Q: The target is an X-Tfes XVIPCD domain-containing protein from Stenotrophomonas: MMDQVSRGVASLDAAHGRTPDETSERMCGSLFCLAKENGLSRVDHVLLSQANEQGHAGTNVFVVQGDPSDPAHLRASMPTAVAAQTPVSESMEQAQQISQSQQQVAVQEQSQVQEQQAVVQRMG

The starting nanobody, numbered sequentially along its chain, is: EVQLVESGGGLVQPGGSLRLSCTASGMSVSTGIVGWYRQAPGNQRELAATINKLGRIFYADSVKGRFTISRDKNTVYLQMNSLKPEDTAVYYCHLLPSASTLPLEDYWGQGTQVTVSS

Folding the sequences together gives this model.
Amino acid sequence: MMDQVSRGVASLDAAHGRTPDETSERMCGSLFCLAKENGLSRVDHVLLSQANEQGHAGTNVFVVQGDPSDPAHLRASMPTAVAAQTPVSESMEQAQQISQSQQQVAVQEQSQVQEQQAVVQRMG
Amino acid sequence: EVQLVESGGGLVQPGGSLRLSCTASGMSVSTGIVGWYRQAPGNQRELAATINKLGRIFYADSVKGRFTISRDKNTVYLQMNSLKPEDTAVYYCHLLPSASTLPLEDYWGQGTQVTVSS
Repeated sequence: MMDQVSRGVASLDAAHGRTPDETSERMCGSLFCLAKENGLSRVDHVLLSQANEQGHAGTNVFVVQGDPSDPAHLRASMPTAVAAQTPVSESMEQAQQISQSQQQVAVQEQSQVQEQQAVVQRMG
Repeated sequence: EVQLVESGGGLVQPGGSLRLSCTASGMSVSTGIVGWYRQAPGNQRELAATINKLGRIFYADSVKGRFTISRDKNTVYLQMNSLKPEDTAVYYCHLLPSASTLPLEDYWGQGTQVTVSS
């Protein structure tokens, strides 16, 4: 997933005439955390928001799993300024915490599934 | 329909304090990233502070140590201490839901004026 995020950020940099720099690294860390927090298993695209009545183009950044034209795709968003300014070390710490919490939830869900399956068998 | 209503702006002397509030209707402020942007006349709108659905907080360097963001169910707060003339701006509440459906839309309040002047 990090490799996919990095490729997406590099494509975004190229589209805007930028060379990769420290801001690109901060974006990669932030967007990796965003994807994990929102249940994405892969990142196929990194996109900037379009302008609206109140906000300029690029106010928010998106990570996308799937084809953006497919209504079944998954996406998550965060303010671009937060993504660009959050230190990489902070993002790496947060990514570790997210992974640990997801492992704890998965273990609890597995235990609950096993208990429910036992109940179903006793009923049947 | 999501609506954001700011309050708490006003005129204050340098070194003073203000507390901004933003109340959301139609959506909880805890379902995504909520925060405050500000815009001084002739400048770009800039981010001041955010808090995400997990409680993670970001502050711009220009306000770090002086501003504190917090929230409850439907209201986000910005406590602004040690105010400087440079903090003079219209402050906008911003809500970015983390919904997985298209399109993802952000929401803005109408803004509240903060003026720091001696």

A: All structures and binding outcomes here are computed, not measured.

Q: The first mutant swaps Leu96 to Phe, Ser98 to Asp and Asp106 to Gln in the binder's CDR3. Leu96 rests against target Asn60, Ser77, Met78 and Pro79, Ser98 grazes target Asn38, and Asp106 hydrogen-bonds to target Asn52 and Asn60. What happens?

A: Predicted affinity decreases sharply, so the starting design remains the reference, the best so far. No reliable pose emerges. Crowding at 96 or disrupted hydrogen bonds at 106 could be responsible.

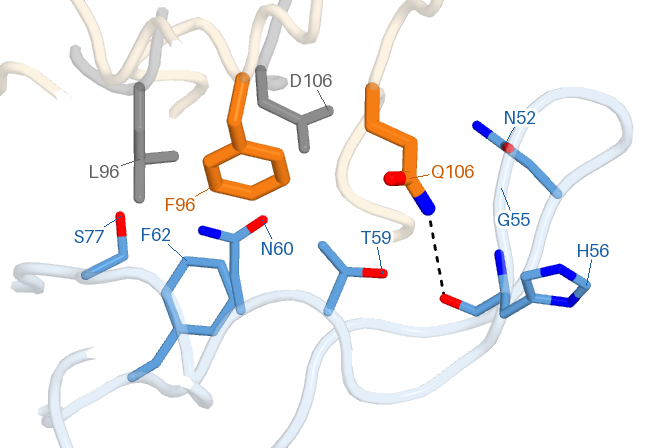
Leu96 to Phe and Asp106 to Gln near target Asn52, Asn60 and Ser77, with old side chains gray, new ones orange and target residues blue. Each close-up shows one of several predicted models, with close polar atoms joined by dashes; the text follows the consensus of the predictions, so the two can differ.

Q: What about Ile33 to Thr in CDR1, with Ala99 to Val and Leu104 to Gly in CDR3? On the target, Ile33 touches Met78 and Pro79, Ala99 brushes Arg75, and Leu104 lies against Phe62 and Arg75.

A: This is predicted to strengthen binding and becomes the reference. Thr33 keeps target Pro79, Val99 has no stable partner, and Gly104 only skims target Ser49 and Phe62. These thinner contacts do not explain the gain.

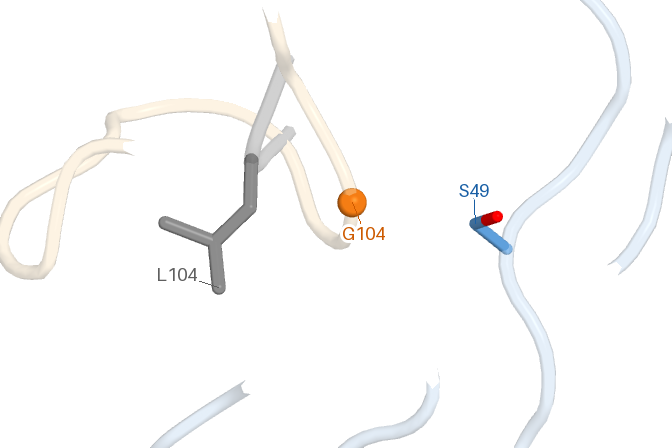
Leu104 to Gly near target Ser49, with the old binder overlaid on the new pose.

Q: Next come Leu54 to His in CDR2, Leu96 to Ser and Ser100 to Gln. Leu54 touches target Glu37, Leu96 covers the target patch around Met78, and Ser100 has no steady partner.

A: The mutant scores far below the reference. The pose shifts: His54 still meets target Glu37, Ser96 hydrogen-bonds to target Asn60, and Gln100 reaches target Phe62, Arg75 and Ser77. The new contacts may not repay the loss of leucine's nonpolar packing at 96.

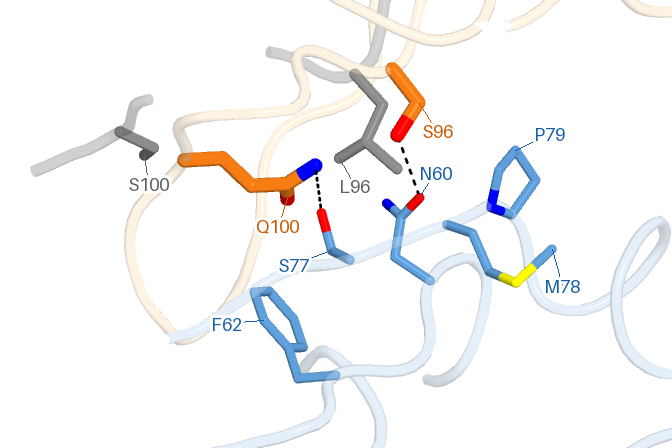
Leu96 to Ser and Ser100 to Gln beside target Asn60, Phe62, Ser77 and Met78.

Q: How do Thr33 to Tyr, Thr50 to Leu and Thr101 to Ser fare? Thr33 sits on target Pro79, Thr50 in CDR2 on target Val82, and Thr101 in CDR3 holds nothing steadily.

A: They are computed to be unfavorable. Tyr33 covers target Met78 and Pro79, and Leu50 also moves onto Pro79, while binder Leu47 and Phe58 lose target Val82 and Gln85, respectively. The added bulk may ease the binder off that helix.

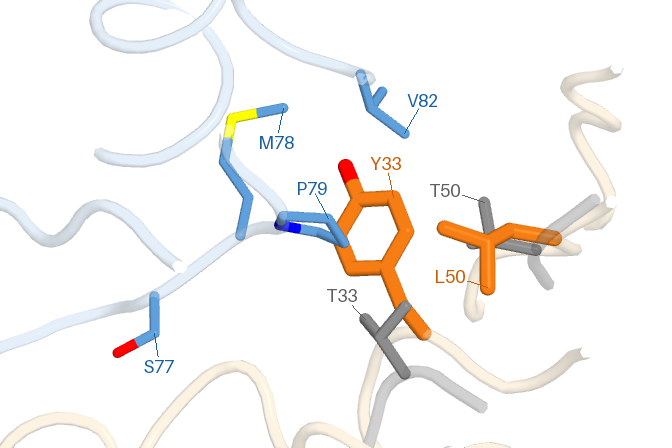
Thr33 to Tyr and Thr50 to Leu with target Met78, Pro79 and Val82.

Q: Consider Lys53 to Ser, Leu96 to Ile, Gly104 back to Leu and Asp106 to Gln. Lys53 in CDR2 hydrogen-bonds to target Asn38, and Asp106 to target Asn52 and Asn60. Leu96 occupies its patch, and Gly104 skims target Ser49 and Phe62.

A: The set is predicted to be severely damaging, with no dependable pose. Both this and the first mutant alter Leu96 and Asp106, which casts suspicion on those positions without isolating either.

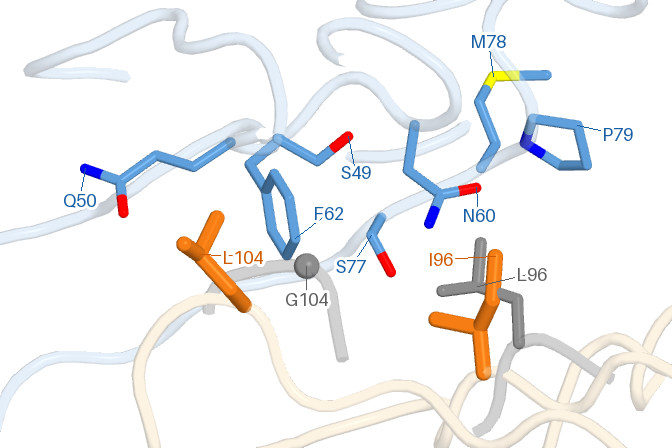
Leu96 to Ile and Gly104 to Leu among target Ser49, Asn60, Phe62 and Met78.

Q: And Thr33 to Asp, Lys53 to Thr and His94 to Ser? Thr33 contacts target Pro79, Lys53 bonds to target Asn38, and His94 in CDR3 lightly touches target Thr59 and Asn60.

A: These are predicted to weaken binding greatly. In a shifted pose, Asp33 hydrogen-bonds to target Ser77, Thr53 merely grazes it, and Ser94 has no lasting contact. Packing against target Val82 and Gln94 is reduced. Losing the lysine's bond, or placing a charge beside a nonpolar patch, may contribute.

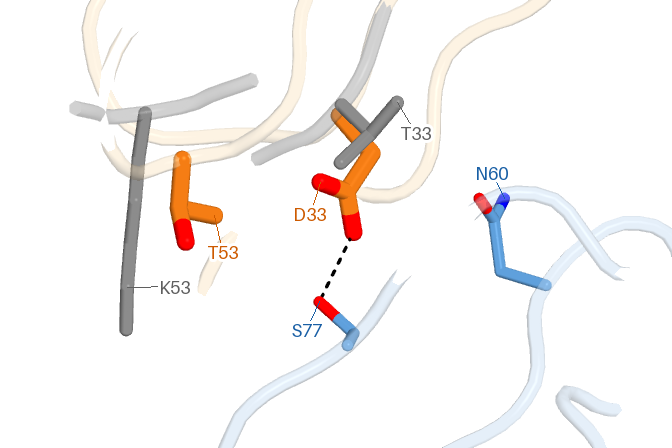
Thr33 to Asp and Lys53 to Thr near target Asn60 and Ser77, with the old binder overlaid on the new pose.

Q: Suppose the swaps are Arg56 to Glu, Leu96 to Tyr and Thr101 to Tyr. Arg56 in CDR2 leans on target Gln94, Leu96 on the Met78 patch, and Thr101 is unengaged.

A: Predicted affinity decreases steeply, and the placement is uncertain. Charge reversal near target Glu37 and an oversized ring at 96 are both plausible causes.

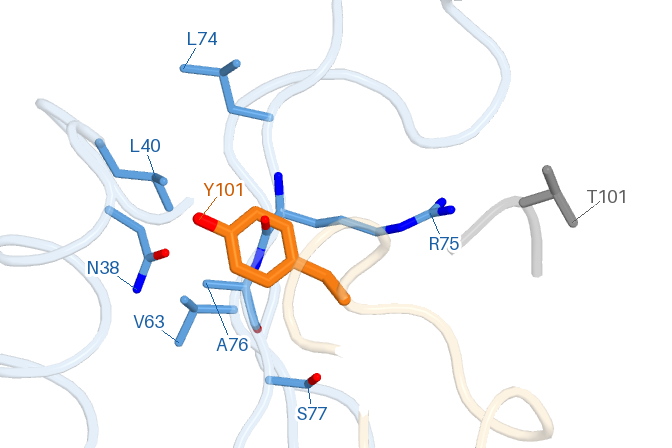
Thr101 to Tyr, overlaid on the earlier pose, near target Asn38, Leu74 and Arg75.

Q: What of Thr50 to Ile, Leu102 to Lys and Asp106 to Leu? Thr50 meets target Val82, Leu102 in CDR3 lacks a regular partner, and Asp106 bonds to target Asn52 and Asn60.

A: This mutant is computed to be highly unfavorable and has no trustworthy pose. Leucine's side chain cannot accept hydrogen bonds from the asparagines, which may matter even with Leu96 intact.

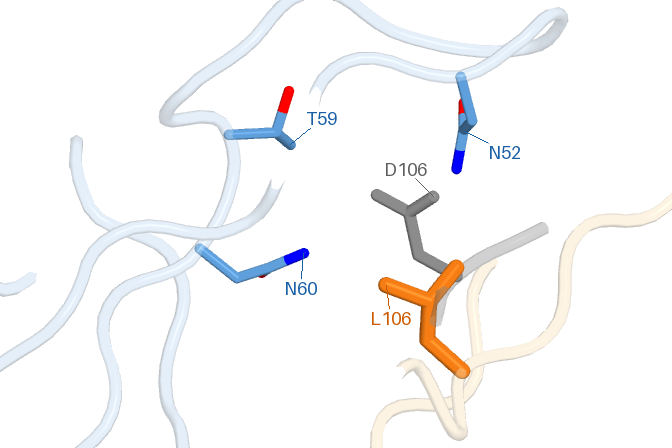
Asp106 to Leu beside target Asn52, Thr59 and Asn60.

Q: Another mutant combines Arg56 to Asn, Phe58 to Trp, Thr101 to Trp and Gly104 to Gln. Arg56 touches target Gln94, and its CDR2 neighbor Phe58 lies on target Val82 and Gln85. Thr101 and Gly104 make little or no contact.

A: It scores far below the reference. No convincing pose shows why, though several enlarged side chains may be hard to accommodate together.

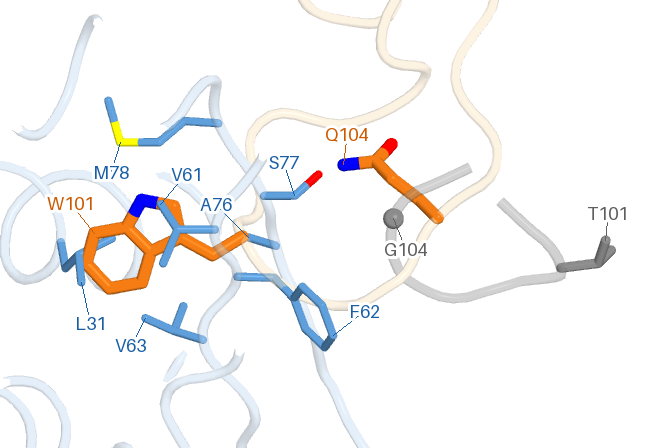
Thr101 to Trp and Gly104 to Gln, overlaid on the earlier pose, near target Phe62, Ala76 and Met78.

Q: How about Arg56 to Asn, Leu96 to Arg, Thr101 to Ile and Leu102 to Phe? Only Arg56, at target Gln94, and Leu96, at the Met78 patch, have steady contacts.

A: The combination is predicted to weaken binding substantially, leaving the pose unresolved. Burying a charged arginine where leucine sat would probably be costly.

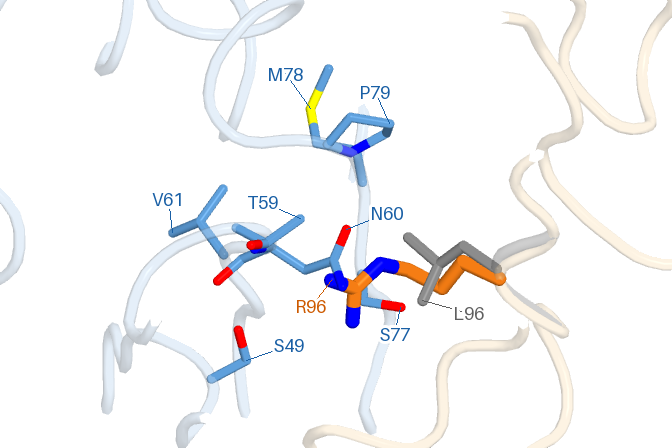
Leu96 to Arg, overlaid on the earlier pose, among target Asn60, Ser77, Met78 and Pro79.

Q: Take Thr50 to Trp, Leu96 to Tyr, Pro97 to Asn and Pro103 to Tyr. In that order, the old residues meet target Val82, the Met78 patch, Ser77 (faintly) and Arg75.

A: The swaps are predicted to be very damaging, and no contacts can be assigned reliably. Large rings could crowd the interface, while removing prolines could loosen CDR3.

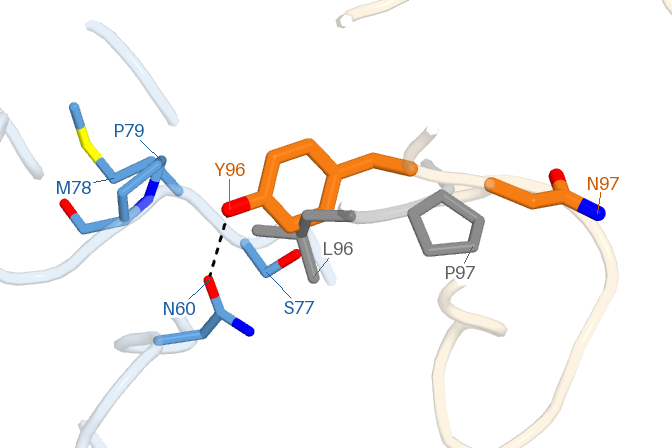
Leu96 to Tyr and Pro97 to Asn with target Asn60, Ser77, Met78 and Pro79.

Q: What follows from Gly32 to Ala in CDR1, plus Ser100 to Thr, Thr101 to Arg and Leu102 to Gly in CDR3? None of the old residues touches the target steadily.

A: Predicted affinity increases, making this the reference. The pose shifts, and binder Ser98, Thr100 and Gly102 form backbone-to-backbone hydrogen bonds with target Ser77, Arg75 and His73, respectively. Arg101 bonds to the backbone of target Ala72 and, like Val99, rests on target Leu74. Ala32 makes no stable contact. CDR3 appears to pair with the target strand as in a beta sheet, which may outweigh contacts lost at target Val82 and Asn52. No single swap can be credited.

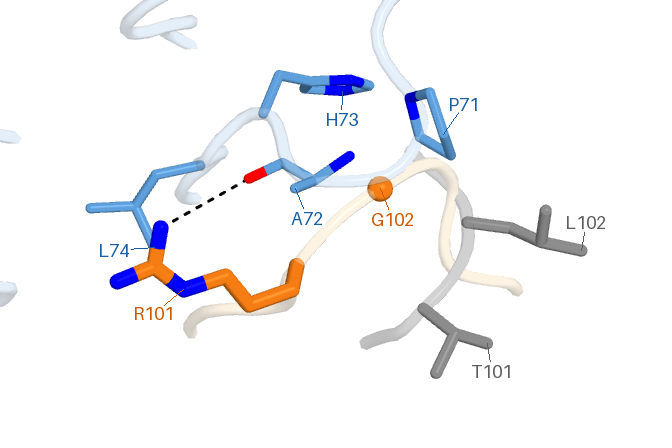
Thr101 to Arg and Leu102 to Gly beside target Ala72, His73 and Leu74, with the old binder overlaid on the new pose.

Q: From there, what about Leu54 to Phe, Leu96 to Ile, Arg101 to Ala and Gly102 to Ala? Leu54 meets target Glu37 and Leu96 its usual patch, while Arg101 and Gly102 hold target Ala72 through Leu74.

A: This scores below the reference. Phe54 keeps target Glu37, Ile96 loses target Ser77, and both alanines only brush target Arg75. Binder Ser98 also loses its backbone bond, suggesting that the strand pairing comes partly undone.

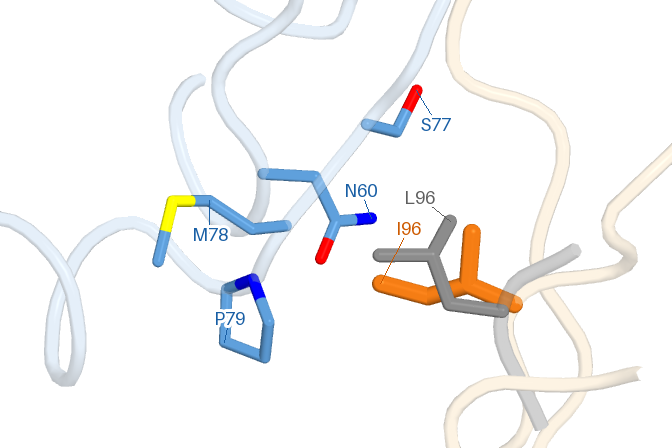
Leu96 to Ile against target Asn60, Ser77, Met78 and Pro79.

Q: And Leu54 to Phe with Val99 to Ala, Arg101 to Thr and Gly104 to Val? On the target, Leu54 touches Glu37, Val99 meets Asn38 and Leu74, Arg101 holds Ala72 and Leu74, and Gly104 grazes Arg75.

A: Predicted affinity decreases. Phe54 stays on target Glu37 and Val104 settles on target Phe62 and Arg75, but Ala99 and Thr101 make only glancing contacts. Binder Ser98 and Gly102 lose their backbone bonds, so the larger side chains at 99 and 101 may help hold the pairing in place.

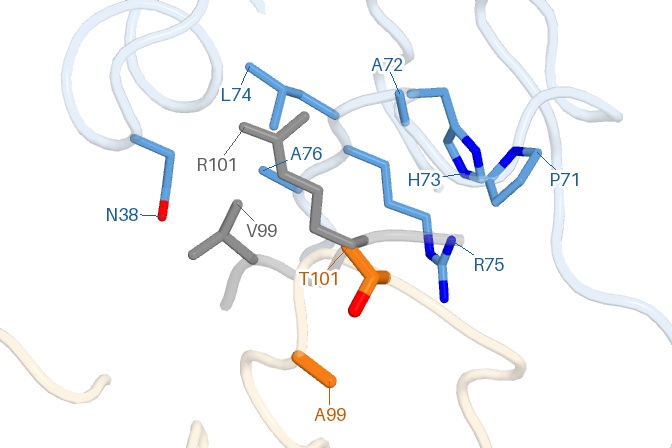
Arg101 to Thr and Val99 to Ala near target Asn38, Ala72 and Leu74.

Q: How does a mutant with Phe58 to Met, Leu96 to Phe, Thr100 to Val and Gly102 to Asn compare? Phe58 covers target Val82 and Gln85, Leu96 fills its patch, and Thr100 and Gly102 pair with target Arg75 and His73.

A: It is computed to be strongly unfavorable, with no credible pose. An aromatic ring at 96 is again a suspect, though the other swaps could contribute.

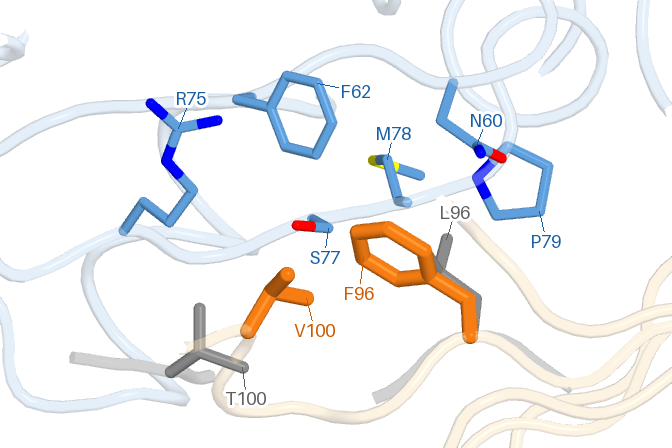
Leu96 to Phe and Thr100 to Val, overlaid on the earlier pose, near target Asn60, Arg75 and Met78.

Q: What about Ser30 to Arg and Thr31 to Ile in CDR1, with Glu105 to Pro in CDR3? None has a consistent target partner.

A: They are predicted to be tolerated, scoring about level with the reference, and are not carried forward. The new residues also stay unengaged, which probably explains the indifference.

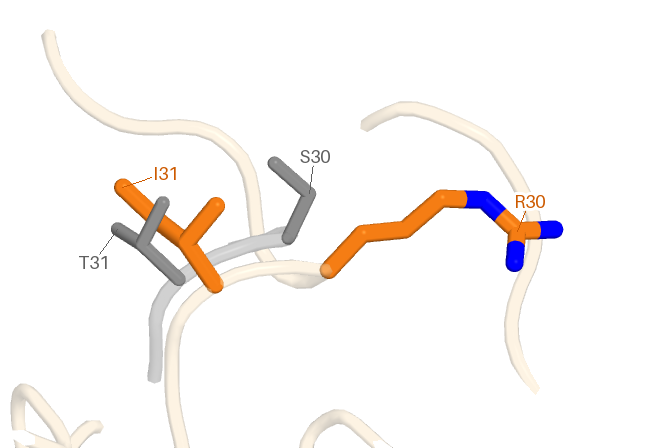
Ser30 to Arg and Thr31 to Ile, with no target residue close enough to draw.

Q: And Arg56 to His, Phe58 to Leu, Val99 to Ala and Gly102 to Leu? On the target, Arg56 contacts Gln94, Phe58 covers Val82 and Gln85, Val99 meets Asn38 and Leu74, and Gly102 pairs with His73.

A: These are predicted to weaken binding greatly. His56 gains hydrogen bonds to target Gln94 and Gln97, and Leu58 keeps the old partners. However, Ala99 and Leu102 disengage, and binder Ser98 and Arg101 lose their bonds to the target backbone. The cost probably lies largely in CDR3.

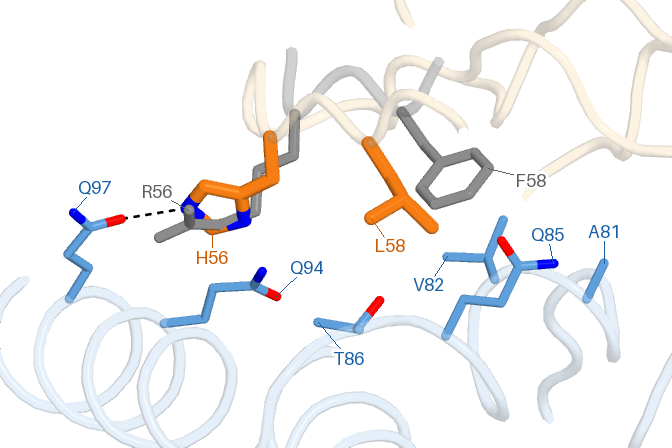
Phe58 to Leu and Arg56 to His beside target Val82, Gln85, Gln94 and Gln97.

Q: Which design comes out best overall?

A: It carries Gly32 to Ala, Ile33 to Thr, Ala99 to Val, Ser100 to Thr, Thr101 to Arg, Leu102 to Gly and Leu104 to Gly. It scores far above the start, with a confidently predicted interface.

Its sequence is: EVQLVESGGGLVQPGGSLRLSCTASGMSVSTATVGWYRQAPGNQRELAATINKLGRIFYADSVKGRFTISRDKNTVYLQMNSLKPEDTAVYYCHLLPSVTRGPGEDYWGQGTQVTVSS

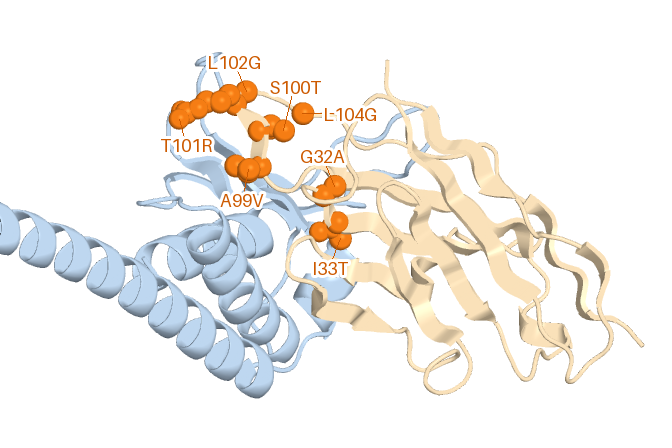
The final complex, with the target pale blue, the binder pale orange and side chains that differ from the start as orange spheres.

Q: What does this target want from a binder?

A: The predictions favor a CDR3 whose backbone at 98, 100 and 102 pairs with target Ser77, Arg75 and His73. Nonpolar Val99 and long, hydrogen-bonding Arg101 appear to brace it against target Leu74, and glycine seems to suit 102.

They also favor aliphatic Leu96 on the Met78 patch, Asp106 as a hydrogen-bond acceptor for target Asn60, and a small, uncharged Thr33 on target Pro79. In CDR2, they favor long, basic Lys53 and Arg56 at target Asn38 and Gln94, with aromatic Phe58 on target Val82 and Gln85.

They disfavor replacing Leu96 or Asp106, adding bulk at 50, and trimming 99 or 101, even when new contacts appear elsewhere. Because every mutant combines several swaps, each preference for a single position remains an inference.